User: A lysine in a loop between two helices stands out at this site, held by two antibody aspartates. The target is a Pseudovibrio antitoxin of the YdaS/YdaT family, and the binder is an antibody Fv.

Target: MLRVMTDAKQVLQSLGREAVKSALGVKQSAIYAAEGKGVFPAAWFDALDNMGASQGVSVPRTLFNWKHASEDGEERRDDTPL

Starting Fv: VH: DVQLQESGPSLVKPSQTLSLTCSVTGDLSSVSLWSWIRKFPGNRLEYMGYVSNSGNPVYNPSLKSRISITRDTSKNQYYLDLNSVTTEDTATYYCANGDLDYWGQGTLVTVSA VL: DIVLTQSPATLSVTPGNSVSLSCRASQSIRNFLHWYQQKSHESPRLLIKYADERESGIPSRFSGSGSGTDFTLSINSVETEDFGMYFCQQDLIQPDTFGGGTKLEIK

How is that lysine held?

Expert: Numbering each chain sequentially, it is target K27, which forms salt bridges with light-chain D91 and D96 and lies against heavy-chain L33 and Y50. All structures and binding changes here are computed, with no measurement to confirm them.

User: What happens with heavy-chain L33Y and light-chain L92E?

Expert: L33 rests on target G25, V26 and K27, while L92 grazes target A33, R76 and R77. The mutant is computed to be strongly unfavorable. It has no reliable pose; tyrosine may crowd the loop, but either swap could be responsible.

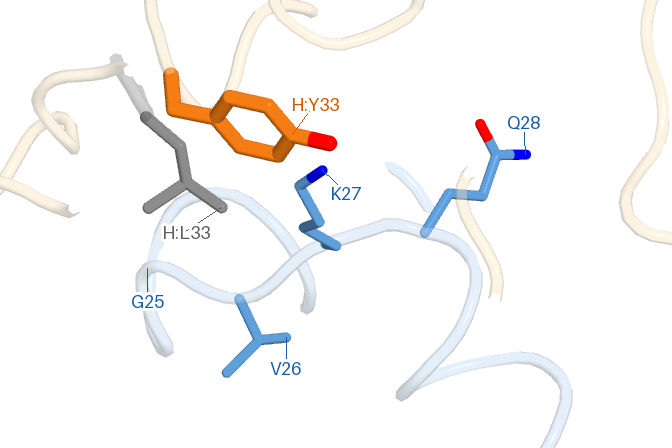
Heavy-chain L33Y beside target G25 to Q28, with the old side chain gray, the new one orange and target residues blue. These views use one predicted model apiece and draw its polar contacts as dashes; a bond that most other predictions lack is treated as absent in the text.

User: And heavy-chain Y50S with light-chain D96N?

Expert: Y50 contacts target K27 and hydrogen-bonds to target D79; D96 pairs with target K27 and R77. These swaps are predicted to weaken binding greatly. No dependable complex emerges, plausibly because a ring and a negative charge vanish together beside the lysine.

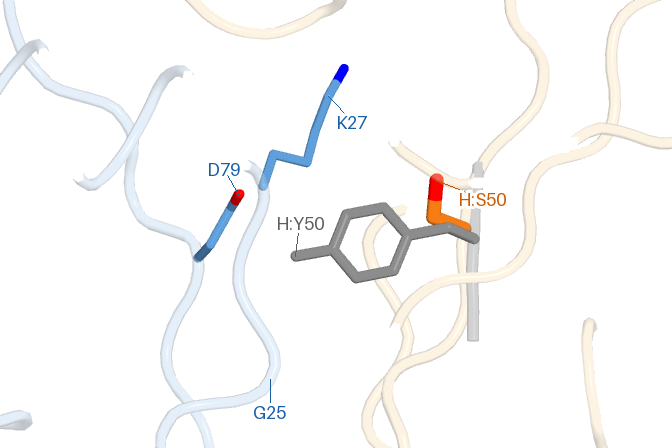
Heavy-chain Y50S near target G25, K27 and D79.

User: How about light-chain Q27D and F32S?

Expert: Q27 brushes target E74, and F32 sits against target S29, Y32 and A33. The calculation disfavors the pair. The aspartate finds no steady partner, the serine only skims target S29, and the Fv shifts, breaking the salt bridge from light-chain D91 to target K27. Serine is probably too small to cover this helix.

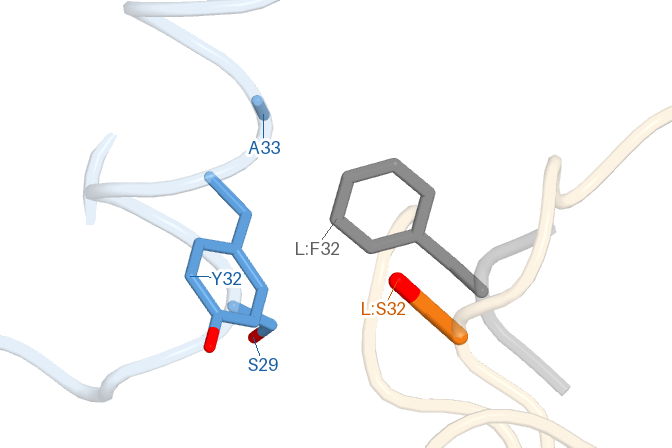
Light-chain F32S facing target S29, Y32 and A33.

User: What about light-chain Q27N and Y50I?

Expert: Q27 has only its faint contact, whereas Y50 lies on target S29 and Y32 and hydrogen-bonds to the S29 backbone. This mutant is computed to be unfavorable, so the starting design remains the current lead. The pose is uncertain, though branched isoleucine may replace a flat ring poorly.

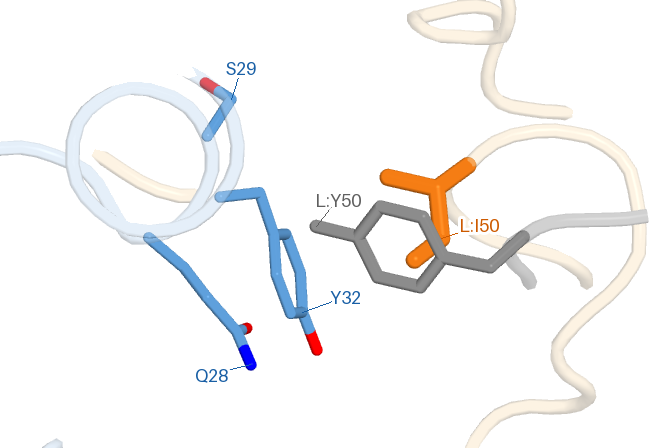
Light-chain Y50I beside target Q28, S29 and Y32.

User: Suppose the swaps are heavy-chain S32Y and L33Q.

Expert: S32 hardly reaches target K21 and G25, and L33 covers target G25 to K27. Together the swaps are predicted to strengthen binding, giving a new current lead. The tyrosine spreads over target K21, S22 and G25, and the glutamine hydrogen-bonds to target D78. Light-chain R30 also gains a salt bridge to target E75. Broader coverage and added polar bonds probably help, though neither swap is isolated.

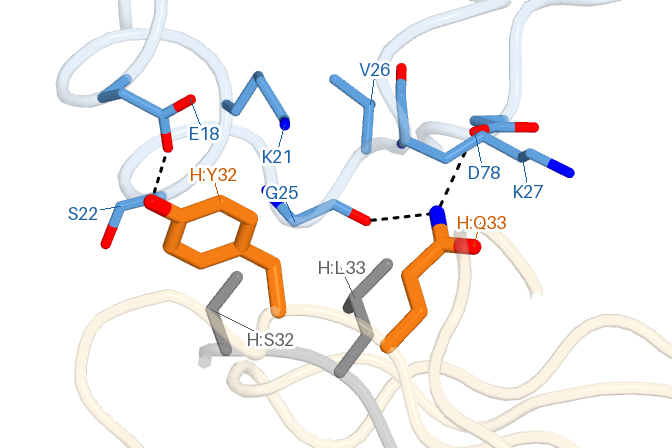
Heavy-chain S32Y and L33Q among target K21, S22, G25, K27 and D78.

User: On that background, what do light-chain F32I and Y50F do?

Expert: F32 contacts target S29, Y32 and A33. Y50 lies along target Q28, S29 and Y32, hydrogen-bonding to S29. The mutant is favored by the calculation and becomes the current lead. Both new side chains meet target Y32, and phenylalanine keeps the old ring's packing. Light-chain H34 now bonds to target S29, perhaps making up for the missing hydroxyl, and light-chain E53 bonds to target Y32.

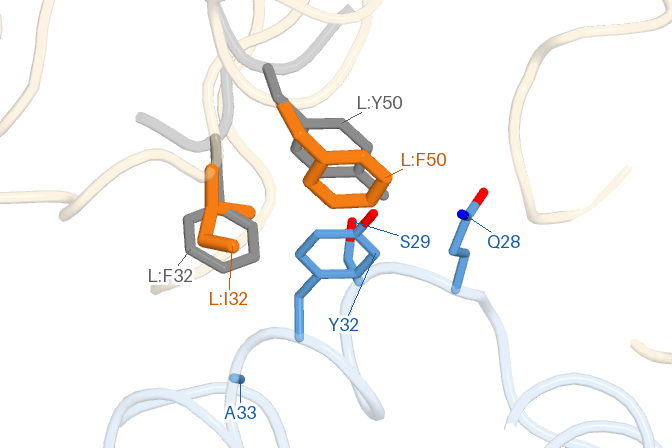
Light-chain F32I and Y50F against target Q28, S29, Y32 and A33.

User: How do light-chain R30E and F50W fare?

Expert: R30 bonds to the target A33 backbone, touches target G36 and pairs with target E75. F50 covers target Q28, S29 and Y32. A large weakening of binding is predicted, with no trustworthy pose. The reversed charge could repel E75, and tryptophan could be too bulky.

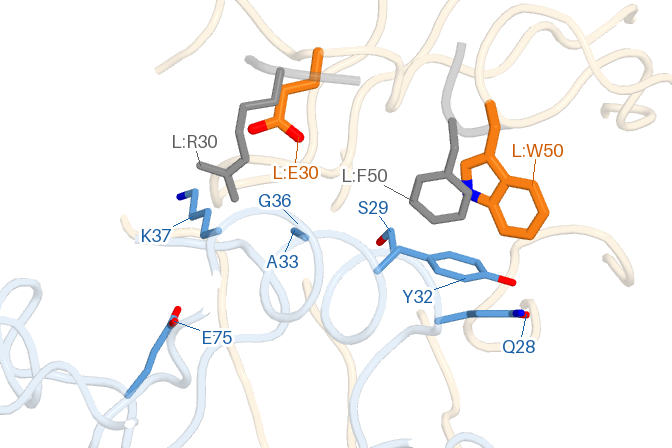
Light-chain R30E and F50W near target S29, Y32, A33, G36 and E75.

User: And light-chain I32P with F50T?

Expert: I32 leans on target Y32, as does F50, which also spans target Q28 and S29. The calculation strongly disfavors this mutant and cannot place it reliably. Proline may distort the binder's loop, while threonine offers much less surface than a ring.

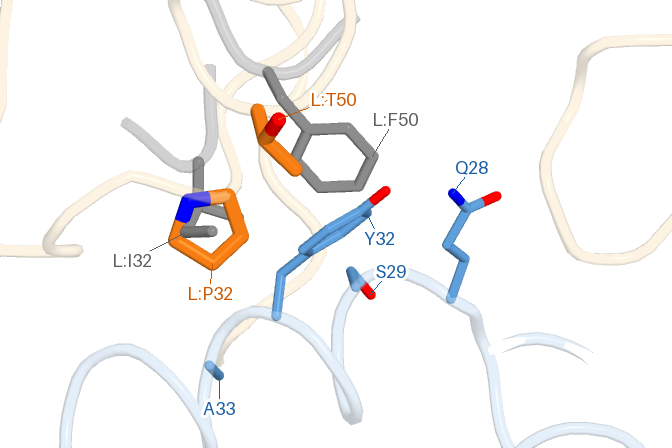
Light-chain I32P and F50T beside target Q28, S29, Y32 and A33.

User: What if light-chain I32P comes with heavy-chain Y50F?

Expert: I32 rests on target Y32, and this Y50 now hydrogen-bonds to target D78. The combination is computed to be highly unfavorable, again without a settled pose. Suspicion falls on the proline shared with the previous mutant, although the lost hydroxyl could contribute.

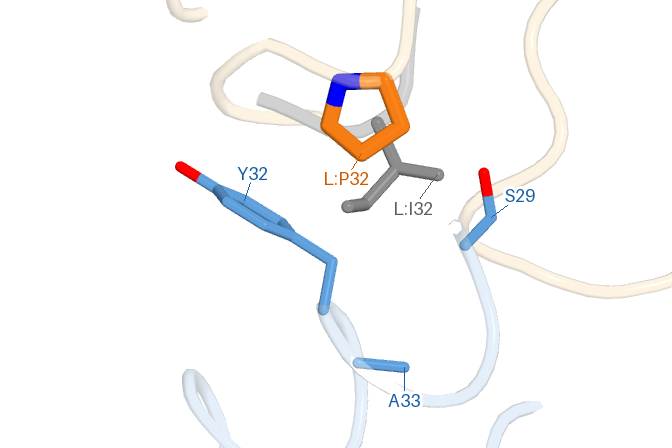
Light-chain I32P near target S29, Y32 and A33.

User: What comes of heavy-chain S30N, S52N, S54K and P57T?

Expert: S30 and P57 have no steady partners; S52 grazes target P81, and S54 rests on it. The set is predicted to strengthen binding and is carried forward as the current lead.

The Fv shifts, with N52 bonding to the target G25 backbone and K54 lying against target L24. N30 and T57 merely brush target E18 and L82. Heavy-chain Y32 gains a hydrogen bond to target E18, and heavy-chain Q33 gains one to the G25 backbone. Amides probably suit the exposed backbone where this helix ends, but no single swap can be credited.

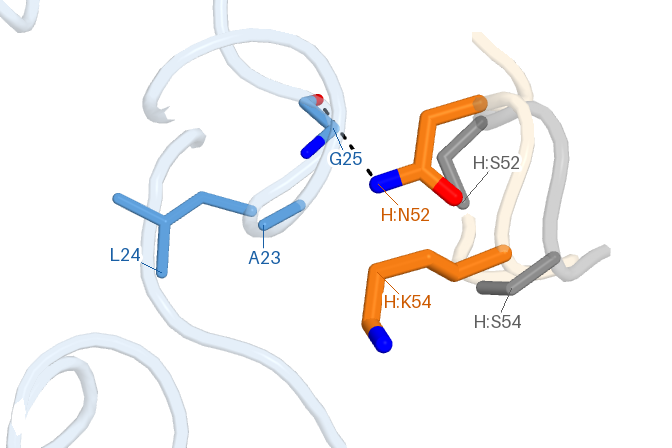
Heavy-chain S52N and S54K beside target A23, L24 and G25.

User: What about heavy-chain Y32R and Y50L?

Expert: Y32 bonds to target E18 and covers target K21, S22 and G25. Y50 rests on target D78 and bonds to its backbone. This mutant is disfavored by the calculation. Arginine retains only the G25 contact, and leucine just reaches target L82. As the pose moves, heavy-chain N52 and N53 lose their bonds to the target backbone, suggesting that one or both rings help position that loop.

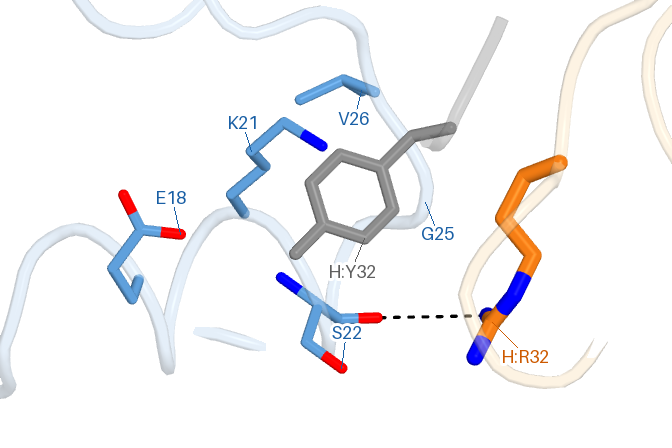
Heavy-chain Y32R near target E18, K21, S22 and G25.

User: And heavy-chain N56S with V58I?

Expert: N56 skims target L82, and V58 skims target R77 and D78. Predicted binding is essentially unchanged, so the current lead stays. Serine brushes target P81 and isoleucine target R77, while heavy-chain K54 leaves target L24. These marginal contacts seem to matter little.

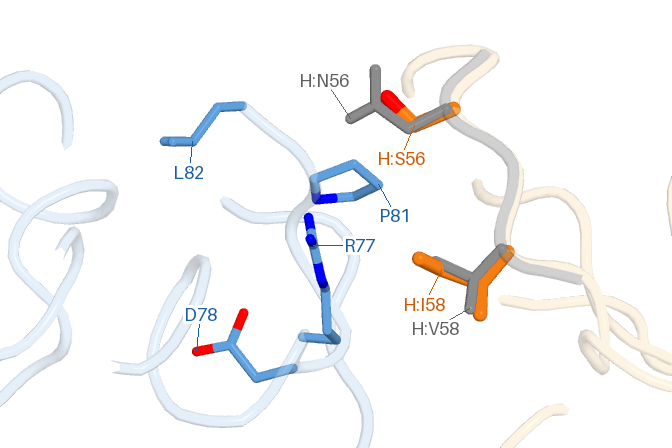
Heavy-chain N56S and V58I near target R77, D78, P81 and L82.

User: How does heavy-chain Y50F do alongside light-chain N31S?

Expert: Y50 has its packing and backbone bond at target D78, while N31 lightly touches target Y32. The mutant is computed to be about neutral and is not kept. Phenylalanine grazes target R76 and D78, serine still brushes target Y32, and light-chain E53 loses its bond to that tyrosine. The heavy-chain hydroxyl appears dispensable here, which adds to the earlier suspicion of proline.

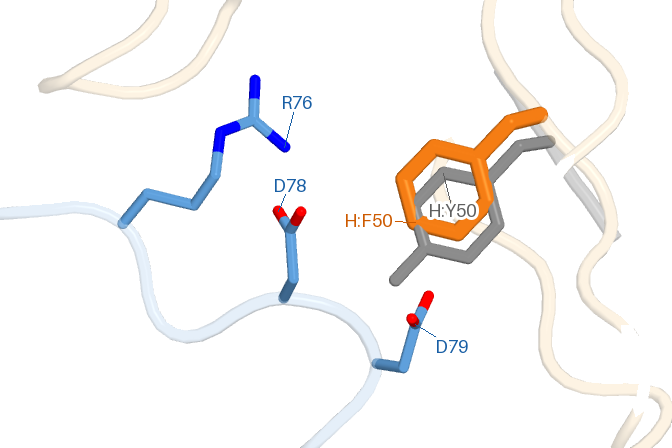
Heavy-chain Y50F beside target R76, D78 and D79.

User: What do heavy-chain D99T and light-chain F50G do?

Expert: D99 hydrogen-bonds to the target Q28 backbone, and F50 lies over target Q28, S29 and Y32. The swaps are predicted to weaken binding sharply. The pose is unreliable, possibly because two holds on the start of the same helix are altered at once.

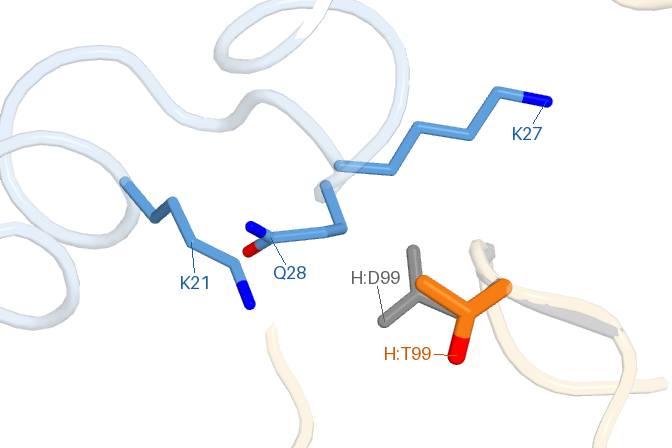
Heavy-chain D99T near target K21, K27 and Q28.

User: And light-chain N31Y, D91E, L92I and Q94R?

Expert: N31 grazes target Y32, and L92 grazes target A33, E74 and R76. D91 pairs with target K27 and bonds to target S29 and R76, while Q94 bonds to the target R77 backbone. This mutant is heavily disfavored by the calculation, with no convincing pose. Glutamate may overshoot the aspartate's partners, and arginine may repel R77, but the four effects cannot be separated.

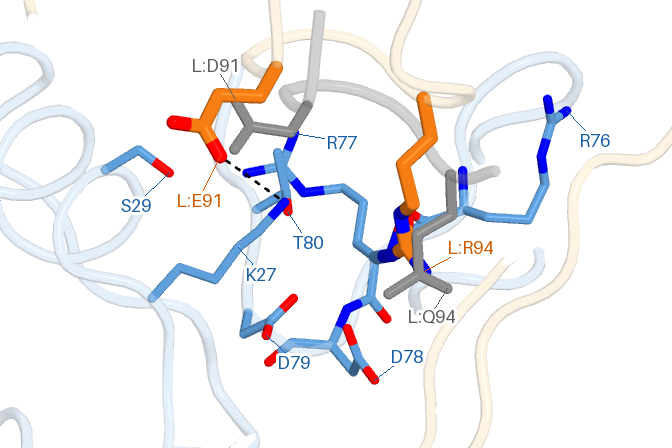
Light-chain D91E and Q94R among target K27, S29, R76 and R77.

User: Which design comes out best overall?

Expert: It carries heavy-chain S30N, S32Y, L33Q, S52N, S54K and P57T with light-chain F32I and Y50F. Its interface is confidently modelled, and it is predicted to bind far more strongly than the start.

Final Fv: VH: DVQLQESGPSLVKPSQTLSLTCSVTGDLSNVYQWSWIRKFPGNRLEYMGYVNNKGNTVYNPSLKSRISITRDTSKNQYYLDLNSVTTEDTATYYCANGDLDYWGQGTLVTVSA VL: DIVLTQSPATLSVTPGNSVSLSCRASQSIRNILHWYQQKSHESPRLLIKFADERESGIPSRFSGSGSGTDFTLSINSVETEDFGMYFCQQDLIQPDTFGGGTKLEIK

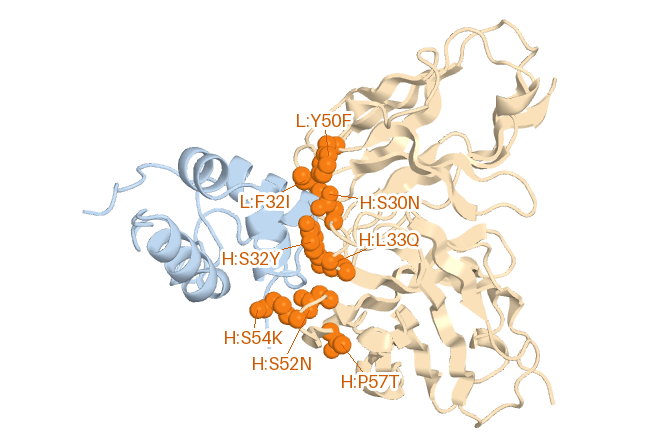
The final complex, with the target pale blue, the binder pale orange and side chains that differ from the start as orange spheres.

User: So what does this target want from a binder?

Expert: The predictions favor aspartates at light-chain 91 and 96 around target K27, and another at heavy-chain 99 against the target Q28 backbone. Along target E18 to G25, they favor tyrosine at heavy-chain 32 and amides at heavy-chain 33, 52 and 53 that bond to backbone.

Target S29 and Y32 appear to suit a six-membered ring at light-chain 50, a hydrophobic side chain such as isoleucine at light-chain 32, and a polar partner such as light-chain H34. Heavy-chain 50 seems to prefer a ring, with or without a hydroxyl, while heavy-chain 56 and 58 look tolerant.

The calculations argue against proline or serine at light-chain 32, tryptophan or nonaromatic residues at light-chain 50, reversing the charge of light-chain R30, and disturbing those aspartates. Since every mutant combines swaps, each single-position preference remains an inference.